The target is the chromosome partition protein Smc from a termite gut metagenome, possibly a single domain of it.

Target sequence: MRRSENNIELINKRKTKLLTDLKKVRDRLGELNHDLRKPGSFSAREYEKLLDEYNALQIKSRNIEDSLYDEFRMYGRQIENQLKAIT

Starting binder sequence: DDRYDKGFDMKGRIMALIQRLRKDAGSSDPDVIERLRRMASRKLAEAQRTFRRAYNSDGDDDDDRRRRRR

Backbone model:
């Protein structure tokens, strides 16, 4: 029990950070998508930099979602362990 | 945001139920405990499936993601 409670606490802490980070990335992706659709607002070099950031943040978003899935599965393992302890 | 957090909330409620069952196991009807254990297992499987569908729907390049998970 105390070790099990610490594991759940750590999972929830990591989940909260991951969701906060995902929101920040998604908000920035929205801004970039808006800026990339503006005709003639930036130089070619500026558009290239915005597109590079957009592509990097798409990858970051996917990695955060993969990490959320990993934490969700670990939570499931804790539940299964507790269920076995009852029987 | 909403869909991921909902899945974690489902698992949190299942864990709370299990912790109550463990505290009450010696004083509760064994048939009630077994029924609740089966319900918790079923809801756990449901929560996992629901989260997986949201995860797959959000990243709808399934083949690419499947290859990377190997």
């Amino acid at each position: 029990m105390r070790r099990s409670e610490n594991n759940i606490e750590l999972i929830n802490k990591r989940k909260t950070k991951l969701l906060t980070d995902l929101k920040k990335v998604r908000d920035r992706l929205g801004e970039l998508n808006h800026d990339l659709r503006k005709p003639g607002s930036f130089s070619a070099r500026e558009y290239e930099k915005l597109l590079d950031e957009y592509n990097a943040l798409q990858i970051k978003s996917r990695n955060i979602e993969d990490s959320l899935y990993d934490e969700f599965r670990m939570y499931g393992r804790q539940i299964e362990n507790q269920l076995k302890a009852i029987t | 945001d909403d869909r991921y957090d909902k899945g974690f909330d489902m698992k949190g409620r299942i864990m709370a139920l299990i912790q109550r069952l463990r505290k009450d196991a010696g004083s509760s009807d064994p048939d009630v405990i077994e029924r609740l254990r089966r319900m918790a297992s079923r809801k756990l499987a449901e929560a996992q499936r629901t989260f997986r569908r949201a995860y797959n729907s959000d990243g709808d390049d399934d083949d690419d993601r499947r290859r990377r998970r190997r």

Every structure and every change in binding described here is a prediction, not a measurement.

Trial 1 makes F51L in the starting design, the first incumbent. The binder's Phe51, in helix 2, rests against target Leu68, Tyr69 and Phe72. Following F51L, the complex is predicted to be far less stable, and the mutation is dropped. The variant has no reliable placement, but leucine may cover this broad hydrophobic patch less well than a flat ring.

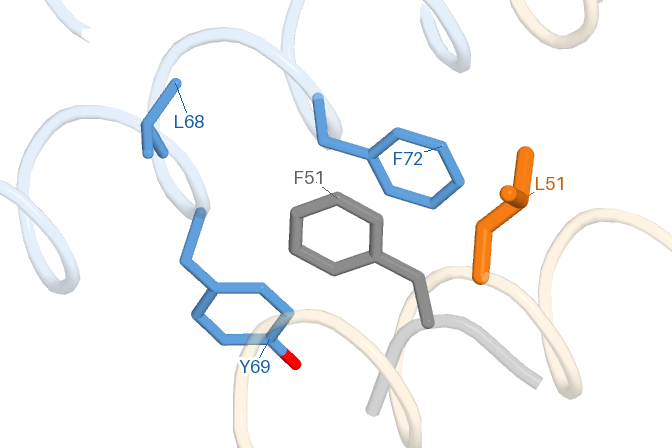
F51L overlaid on the incumbent's pose, with the old side chain gray, the new one orange, and target Leu68, Tyr69 and Phe72 blue. The close-ups each come from a single predicted structure, whose polar contacts are dashed; only those that persist from model to model count as bonds in the text.

Trial 2 pairs F8L with D61P. In binder helix 1, Phe8 meets target Lys15, Glu71, Phe72 and Tyr75, while the binder's loop residue Asp61 has no lasting contact. In models of the complex, the variant binds far less favorably than the incumbent, and is discarded. Its pose is uncertain, and the lost ring cannot be separated here from the proline's backbone constraint.

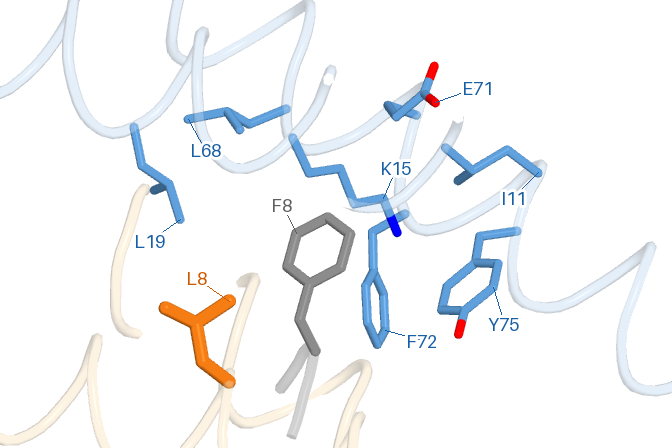
F8L beside target Lys15, Glu71, Phe72 and Tyr75.

Trial 3 combines Y4R and Y55R. Binder Tyr4, in helix 1, touches target Leu22 and Leu68 and hydrogen-bonds to Glu65. Binder Tyr55, in helix 2, touches target Glu65 and Tyr69 and hydrogen-bonds to Asp66. The pair is expected to leave the binder far less able to bind, so neither is kept. No clear pose emerges. Arginine complements acidic neighbors, but perhaps cannot replace the ring packing at one or both sites.

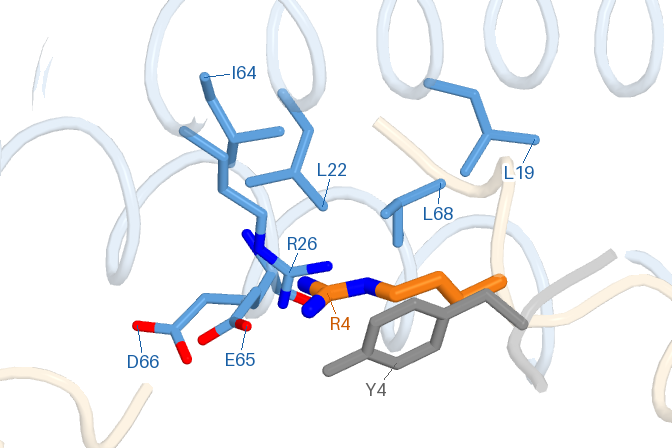
Y4R overlaid near target Leu22, Glu65 and Leu68.

Trial 4 introduces G7H and D58K. Binder Gly7, in helix 1, grazes target Phe72, and binder Asp58, in helix 2, lies near the similarly charged target Glu65. The predicted effect on binding is probably unfavorable, and the incumbent stays. Lysine might relieve the repulsion, but without a dependable pose the result is unexplained.

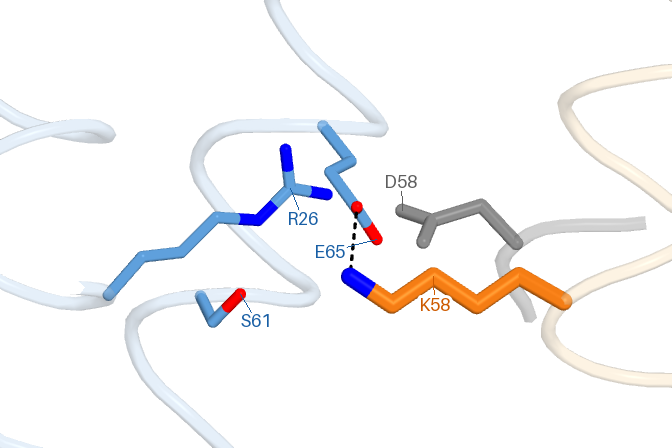
D58K with target Arg26, Ser61 and Glu65.

Trial 5 makes I14N in helix 1, where the binder's isoleucine lightly touches target Ile79. With I14N in place, the binder is predicted to fall far behind the incumbent, and the mutation is rejected. The pose is unresolved. So slight a contact hardly explains the loss, and isoleucine may instead support the binder's own fold.

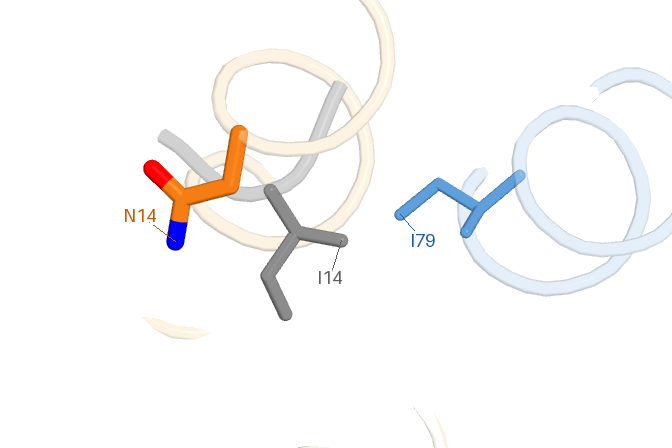
I14N overlaid next to target Ile79.

Trial 6 tests Q48R in helix 2, where the binder's glutamine lies against target Phe72. Following Q48R, the modelled complex is more stable, and the variant becomes the incumbent. Arg48 only brushes that ring, while binder Ile33 gains contact with target Ile86. These contacts do not clearly explain the gain.

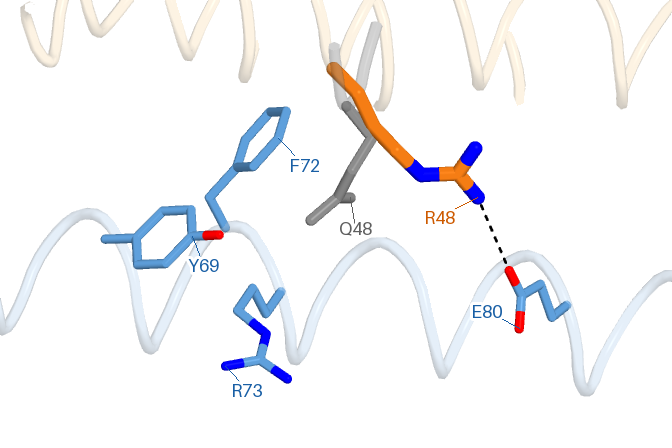
Q48R with target Tyr69, Phe72, Arg73 and Glu80.

Trial 7 joins Y4D and F8Y. Binder Tyr4 now touches target Leu19, Leu22 and Leu68 and hydrogen-bonds to Glu65, while binder Phe8 sits among target Lys15, Glu71, Phe72 and Tyr75. As modelled, the variant binds far less favorably than the incumbent, and is set aside. It cannot be placed reliably. An acid near target Glu65 or a buried hydroxyl at binder position 8 could be responsible.

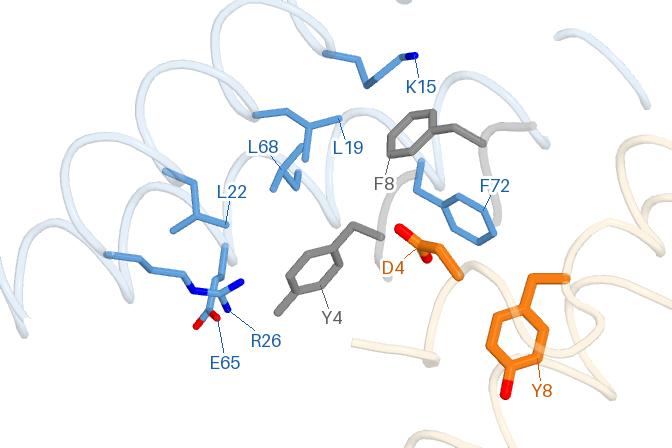
Y4D and F8Y overlaid near target Lys15, Leu22, Glu65 and Phe72.

Trial 8 makes R37E in helix 2, where the binder's arginine hydrogen-bonds to the backbone of target Leu83. The mutation is expected to leave the binder much less able to bind, and is dropped. No trustworthy pose results, but glutamate's inability to donate that bond may matter.

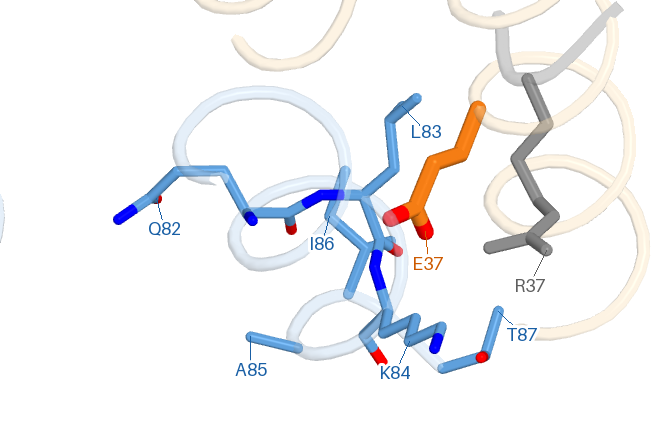
R37E overlaid near target Leu83, Lys84 and Ile86.

Trial 9 tries R37Y, replacing the same partner of the target's Leu83 backbone. The predicted effect on binding is strongly unfavorable, so arginine stays. The placement is again uncertain. Tyrosine can donate a hydrogen bond, which suggests that arginine's charge or flexible reach also counts.

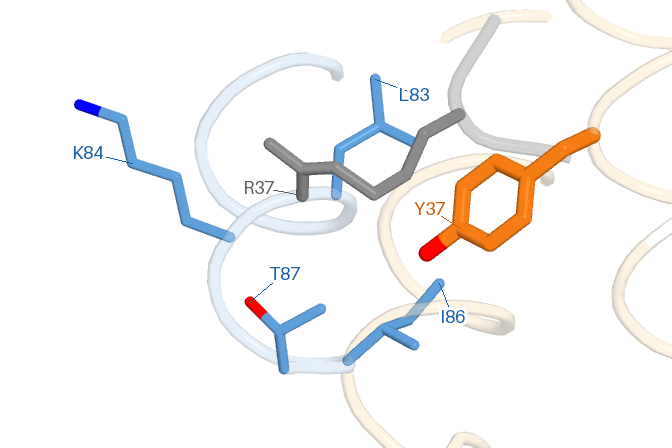
R37Y overlaid near target Leu83, Ile86 and Thr87.

Trial 10 combines Y4I and F51W. Binder Tyr4 contacts target Leu19, Leu22, Glu65 and Leu68, and binder Phe51 covers target Leu68, Tyr69 and Phe72. With both in place, the binder is predicted to underperform the incumbent by a wide margin, and neither is retained. No pose is established. Isoleucine removes a ring and a hydroxyl, while tryptophan may be too bulky.

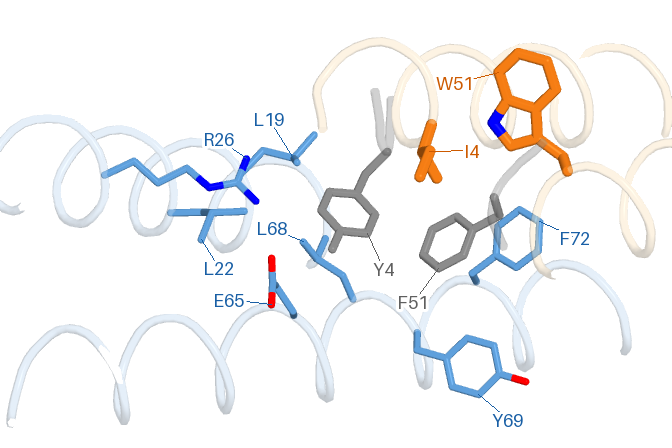
Y4I and F51W overlaid near target Leu22, Glu65, Leu68, Tyr69 and Phe72.

Trial 11 places A47M in helix 2, where the binder's alanine just reaches target Phe72. Following A47M, the computed complex is far less stable, and alanine remains. The new contacts are unknown, though methionine plausibly crowds a tight space.

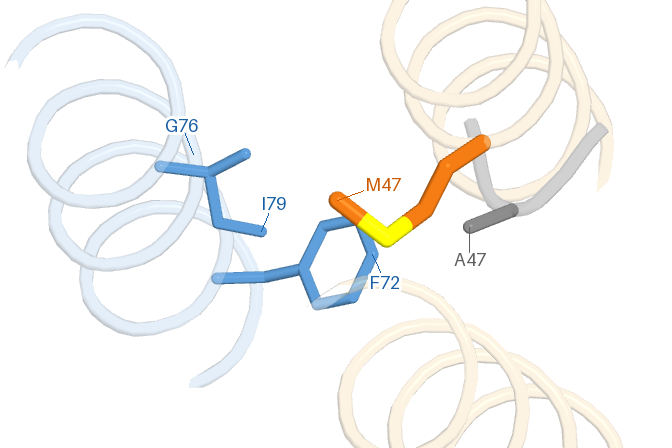
A47M with target Phe72, Gly76 and Ile79.

Trial 12 makes F8L alone, replacing the binder ring that meets target Lys15, Glu71, Phe72 and Tyr75. In models of the complex, this variant binds far less favorably than the incumbent, and is discarded. Although its pose is unsettled, F8L is damaging without D61P, probably because leucine offers less surface to the target's aromatic rings.

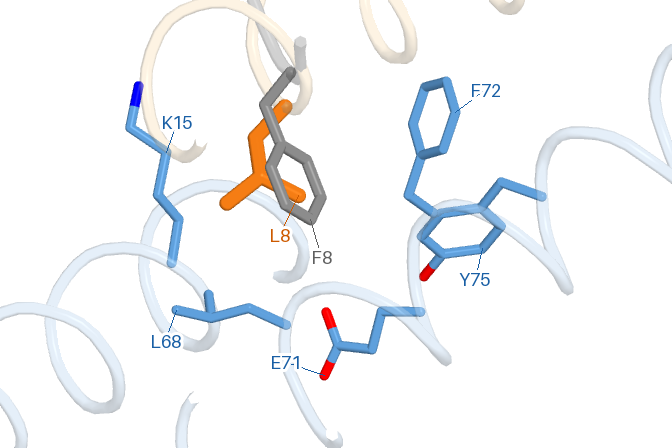
F8L among target Lys15, Leu68, Glu71, Phe72 and Tyr75.

Trial 13 tests R37L at the binder arginine bonded to the target's Leu83 backbone. The mutation is expected to leave the binder far less able to bind, and is rejected. There is no firm pose to inspect, but leucine, tyrosine and glutamate all lack arginine's long, positively charged hydrogen-bond donor, a plausible common cause.

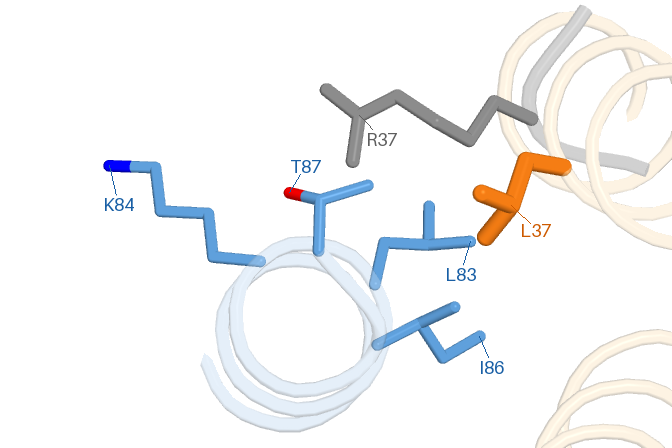
R37L overlaid near target Leu83, Lys84 and Ile86.

Trial 14 makes F51K, replacing the binder ring against target Leu68, Tyr69 and Phe72. The computed effect on binding is strongly unfavorable, and the incumbent stands. The pose is undetermined, but losing the ring and burying a charge are both likely costs.

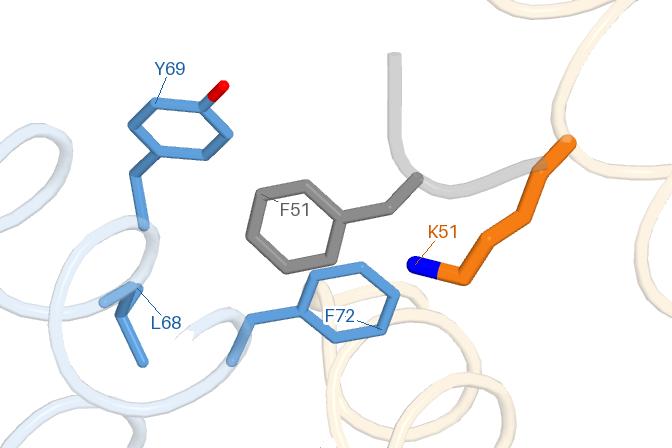
F51K overlaid beside target Leu68, Tyr69 and Phe72.

Trial 15 pairs G12Q with G59R. Binder Gly12, in helix 1, skims target Tyr75, and binder Gly59, in helix 2, has no consistent contact. With both in place, the binder is predicted to outbind the incumbent, and replaces it. Gln12 remains a marginal contact. Arg59 forms salt bridges with target Glu65 and Asp66 and, despite their shared charge, lies against target Arg62 and hydrogen-bonds to its backbone. Binder Arg48 settles onto target Phe72, while binder Tyr4 loses its hydrogen bond to target Glu65. Charge pairing may explain the gain, although replacing either glycine could also steady a helix, and neither mutation is tested alone.

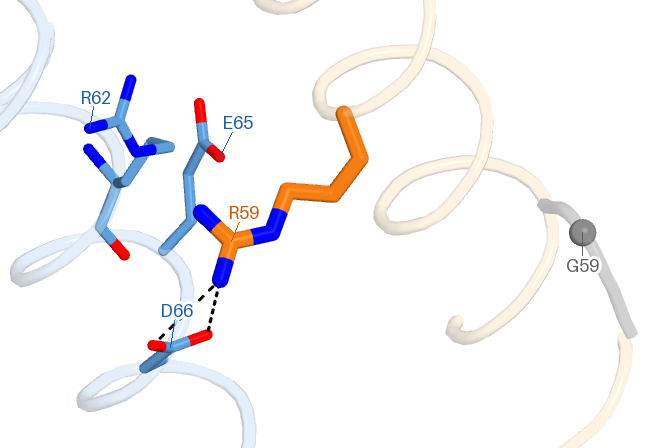
G59R with target Arg62, Glu65 and Asp66, the old binder overlaid on the new pose.

Trial 16 brings D5L and K11F into helix 1. Binder Asp5 forms a salt bridge with target Lys15. Binder Lys11 runs along target Phe72, Tyr75, Gly76 and Ile79 and hydrogen-bonds to the Phe72 backbone. Following these mutations, the predicted complex is more stable, and both are carried forward. Leu5 contacts target Leu19, and Phe11 keeps the lysine's packing partners without the hydrogen bond. Binder Ile18 gains target Ile79 and Gln82, and binder Leu21 takes over from Ile33 against target Ile86. Binder Met15 loses target Gln78, and binder Arg59 its salt bridge to target Glu65. Hydrophobic packing seems worth more here than the polar bonds surrendered, though each mutation's share is unknown.

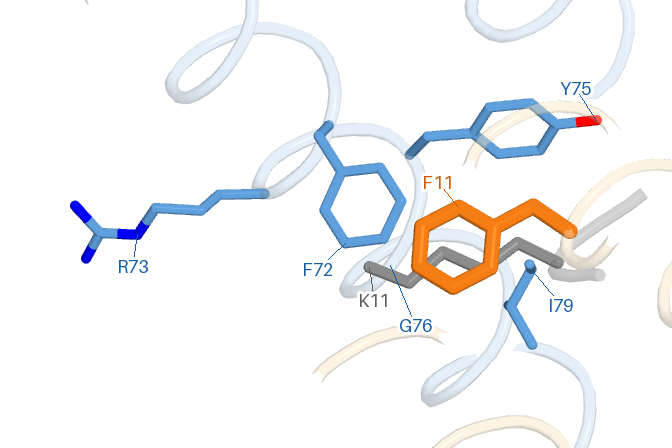
K11F with target Phe72, Tyr75, Gly76 and Ile79.

Trial 17 combines A54V in helix 2 with R69N in the binder's tail. Neither original residue holds a contact with the target. As modelled, the variant binds about as favorably as the incumbent, which stays. Neither new residue engages the target, consistent with that result, although binder Arg52 gains a hydrogen bond to target Tyr69.

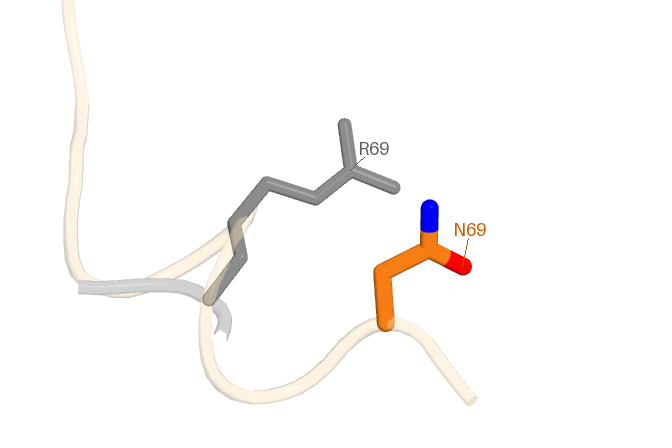
R69N with the old binder overlaid and no target residue close enough to draw.

Trial 18 makes R69N alone, at that unengaged tail position. The mutation is expected to leave the binder about as able to bind, and is not adopted. Asn69 now touches and hydrogen-bonds to target Tyr54. Binder Arg37 meets target Thr87, binder Asp63 forms a salt bridge with target Arg62, and binder Asp62 approaches the likewise negative target Glu65. Contacts from a presumably mobile tail may add little.

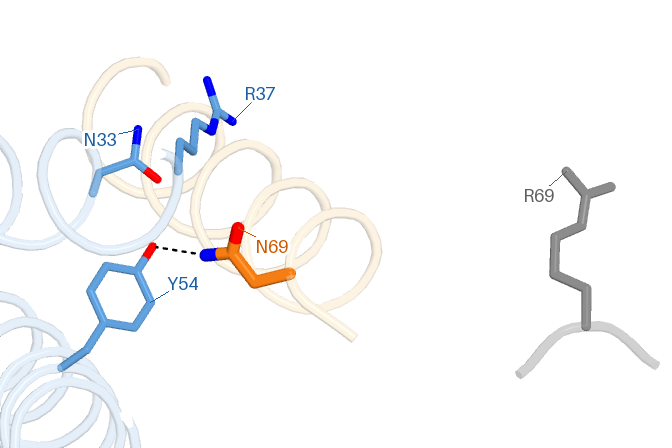
R69N with target Asn33, Arg37 and Tyr54, the old binder overlaid.

Trial 19 joins F51N and R68Y. Binder Phe51 covers target Leu68, Tyr69 and Phe72, while Arg68 in the binder's tail has no persistent partner. The predicted effect on binding is unfavorable, and both are dropped. Asn51 retains only target Phe72, and binder Tyr68 stays unengaged. Binder Tyr4 gains target Phe72 but loses Leu22 and Glu65. Reduced coverage at position 51 is the likelier cause, in keeping with the other substitutions there, but it is not isolated.

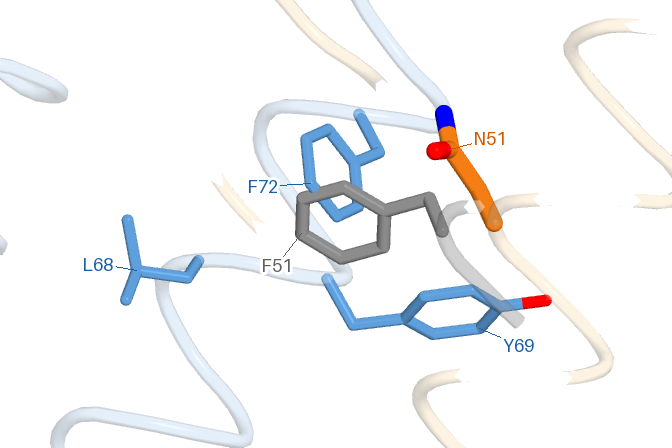
F51N with target Leu68, Tyr69 and Phe72.

The best design overall comes from trial 16 and carries D5L, K11F, G12Q, Q48R and G59R. It is predicted to bind far better than the start, with a confidently modelled interface.

Final binder sequence: DDRYLKGFDMFQRIMALIQRLRKDAGSSDPDVIERLRRMASRKLAEARRTFRRAYNSDRDDDDDRRRRRR

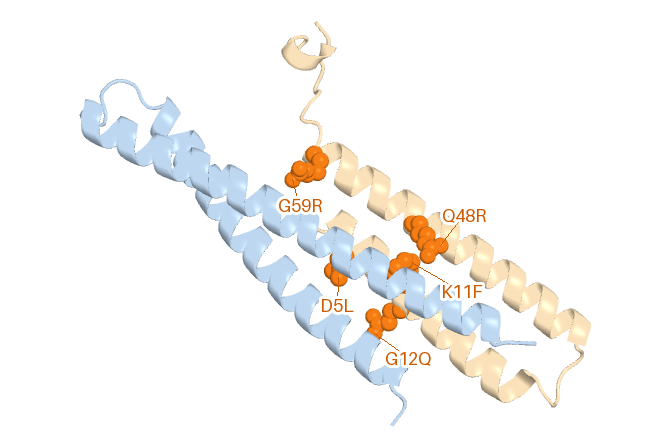
The final complex, with the target pale blue, the binder pale orange and the mutated side chains as orange spheres.

The predictions favor a binder that lays a hydrophobic face along the target from Leu68 to Ile86. Binder Phe8, Phe11 and Phe51 surround target Phe72, and every variant altering position 8 or 51 fares worse. On one side, binder Tyr4 and Leu5 cover target Leu19, Leu22 and Leu68. On the other, binder Ile14, Met15, Ile18 and Leu44 gather around target Ile79.

At the edges, the predictions favor long polar side chains. Binder Tyr55 and Arg59 engage target Asp66. In the final model, binder Arg48 forms a salt bridge with target Glu80 and hydrogen-bonds to the Gly76 backbone. Binder Arg37, now against target Ile86, is preferred to every replacement tried.

The predictions argue against removing the binder's interface rings, making position 14 polar, placing a large side chain at position 47 or replacing Arg37, and they show no benefit from the tail mutations tried.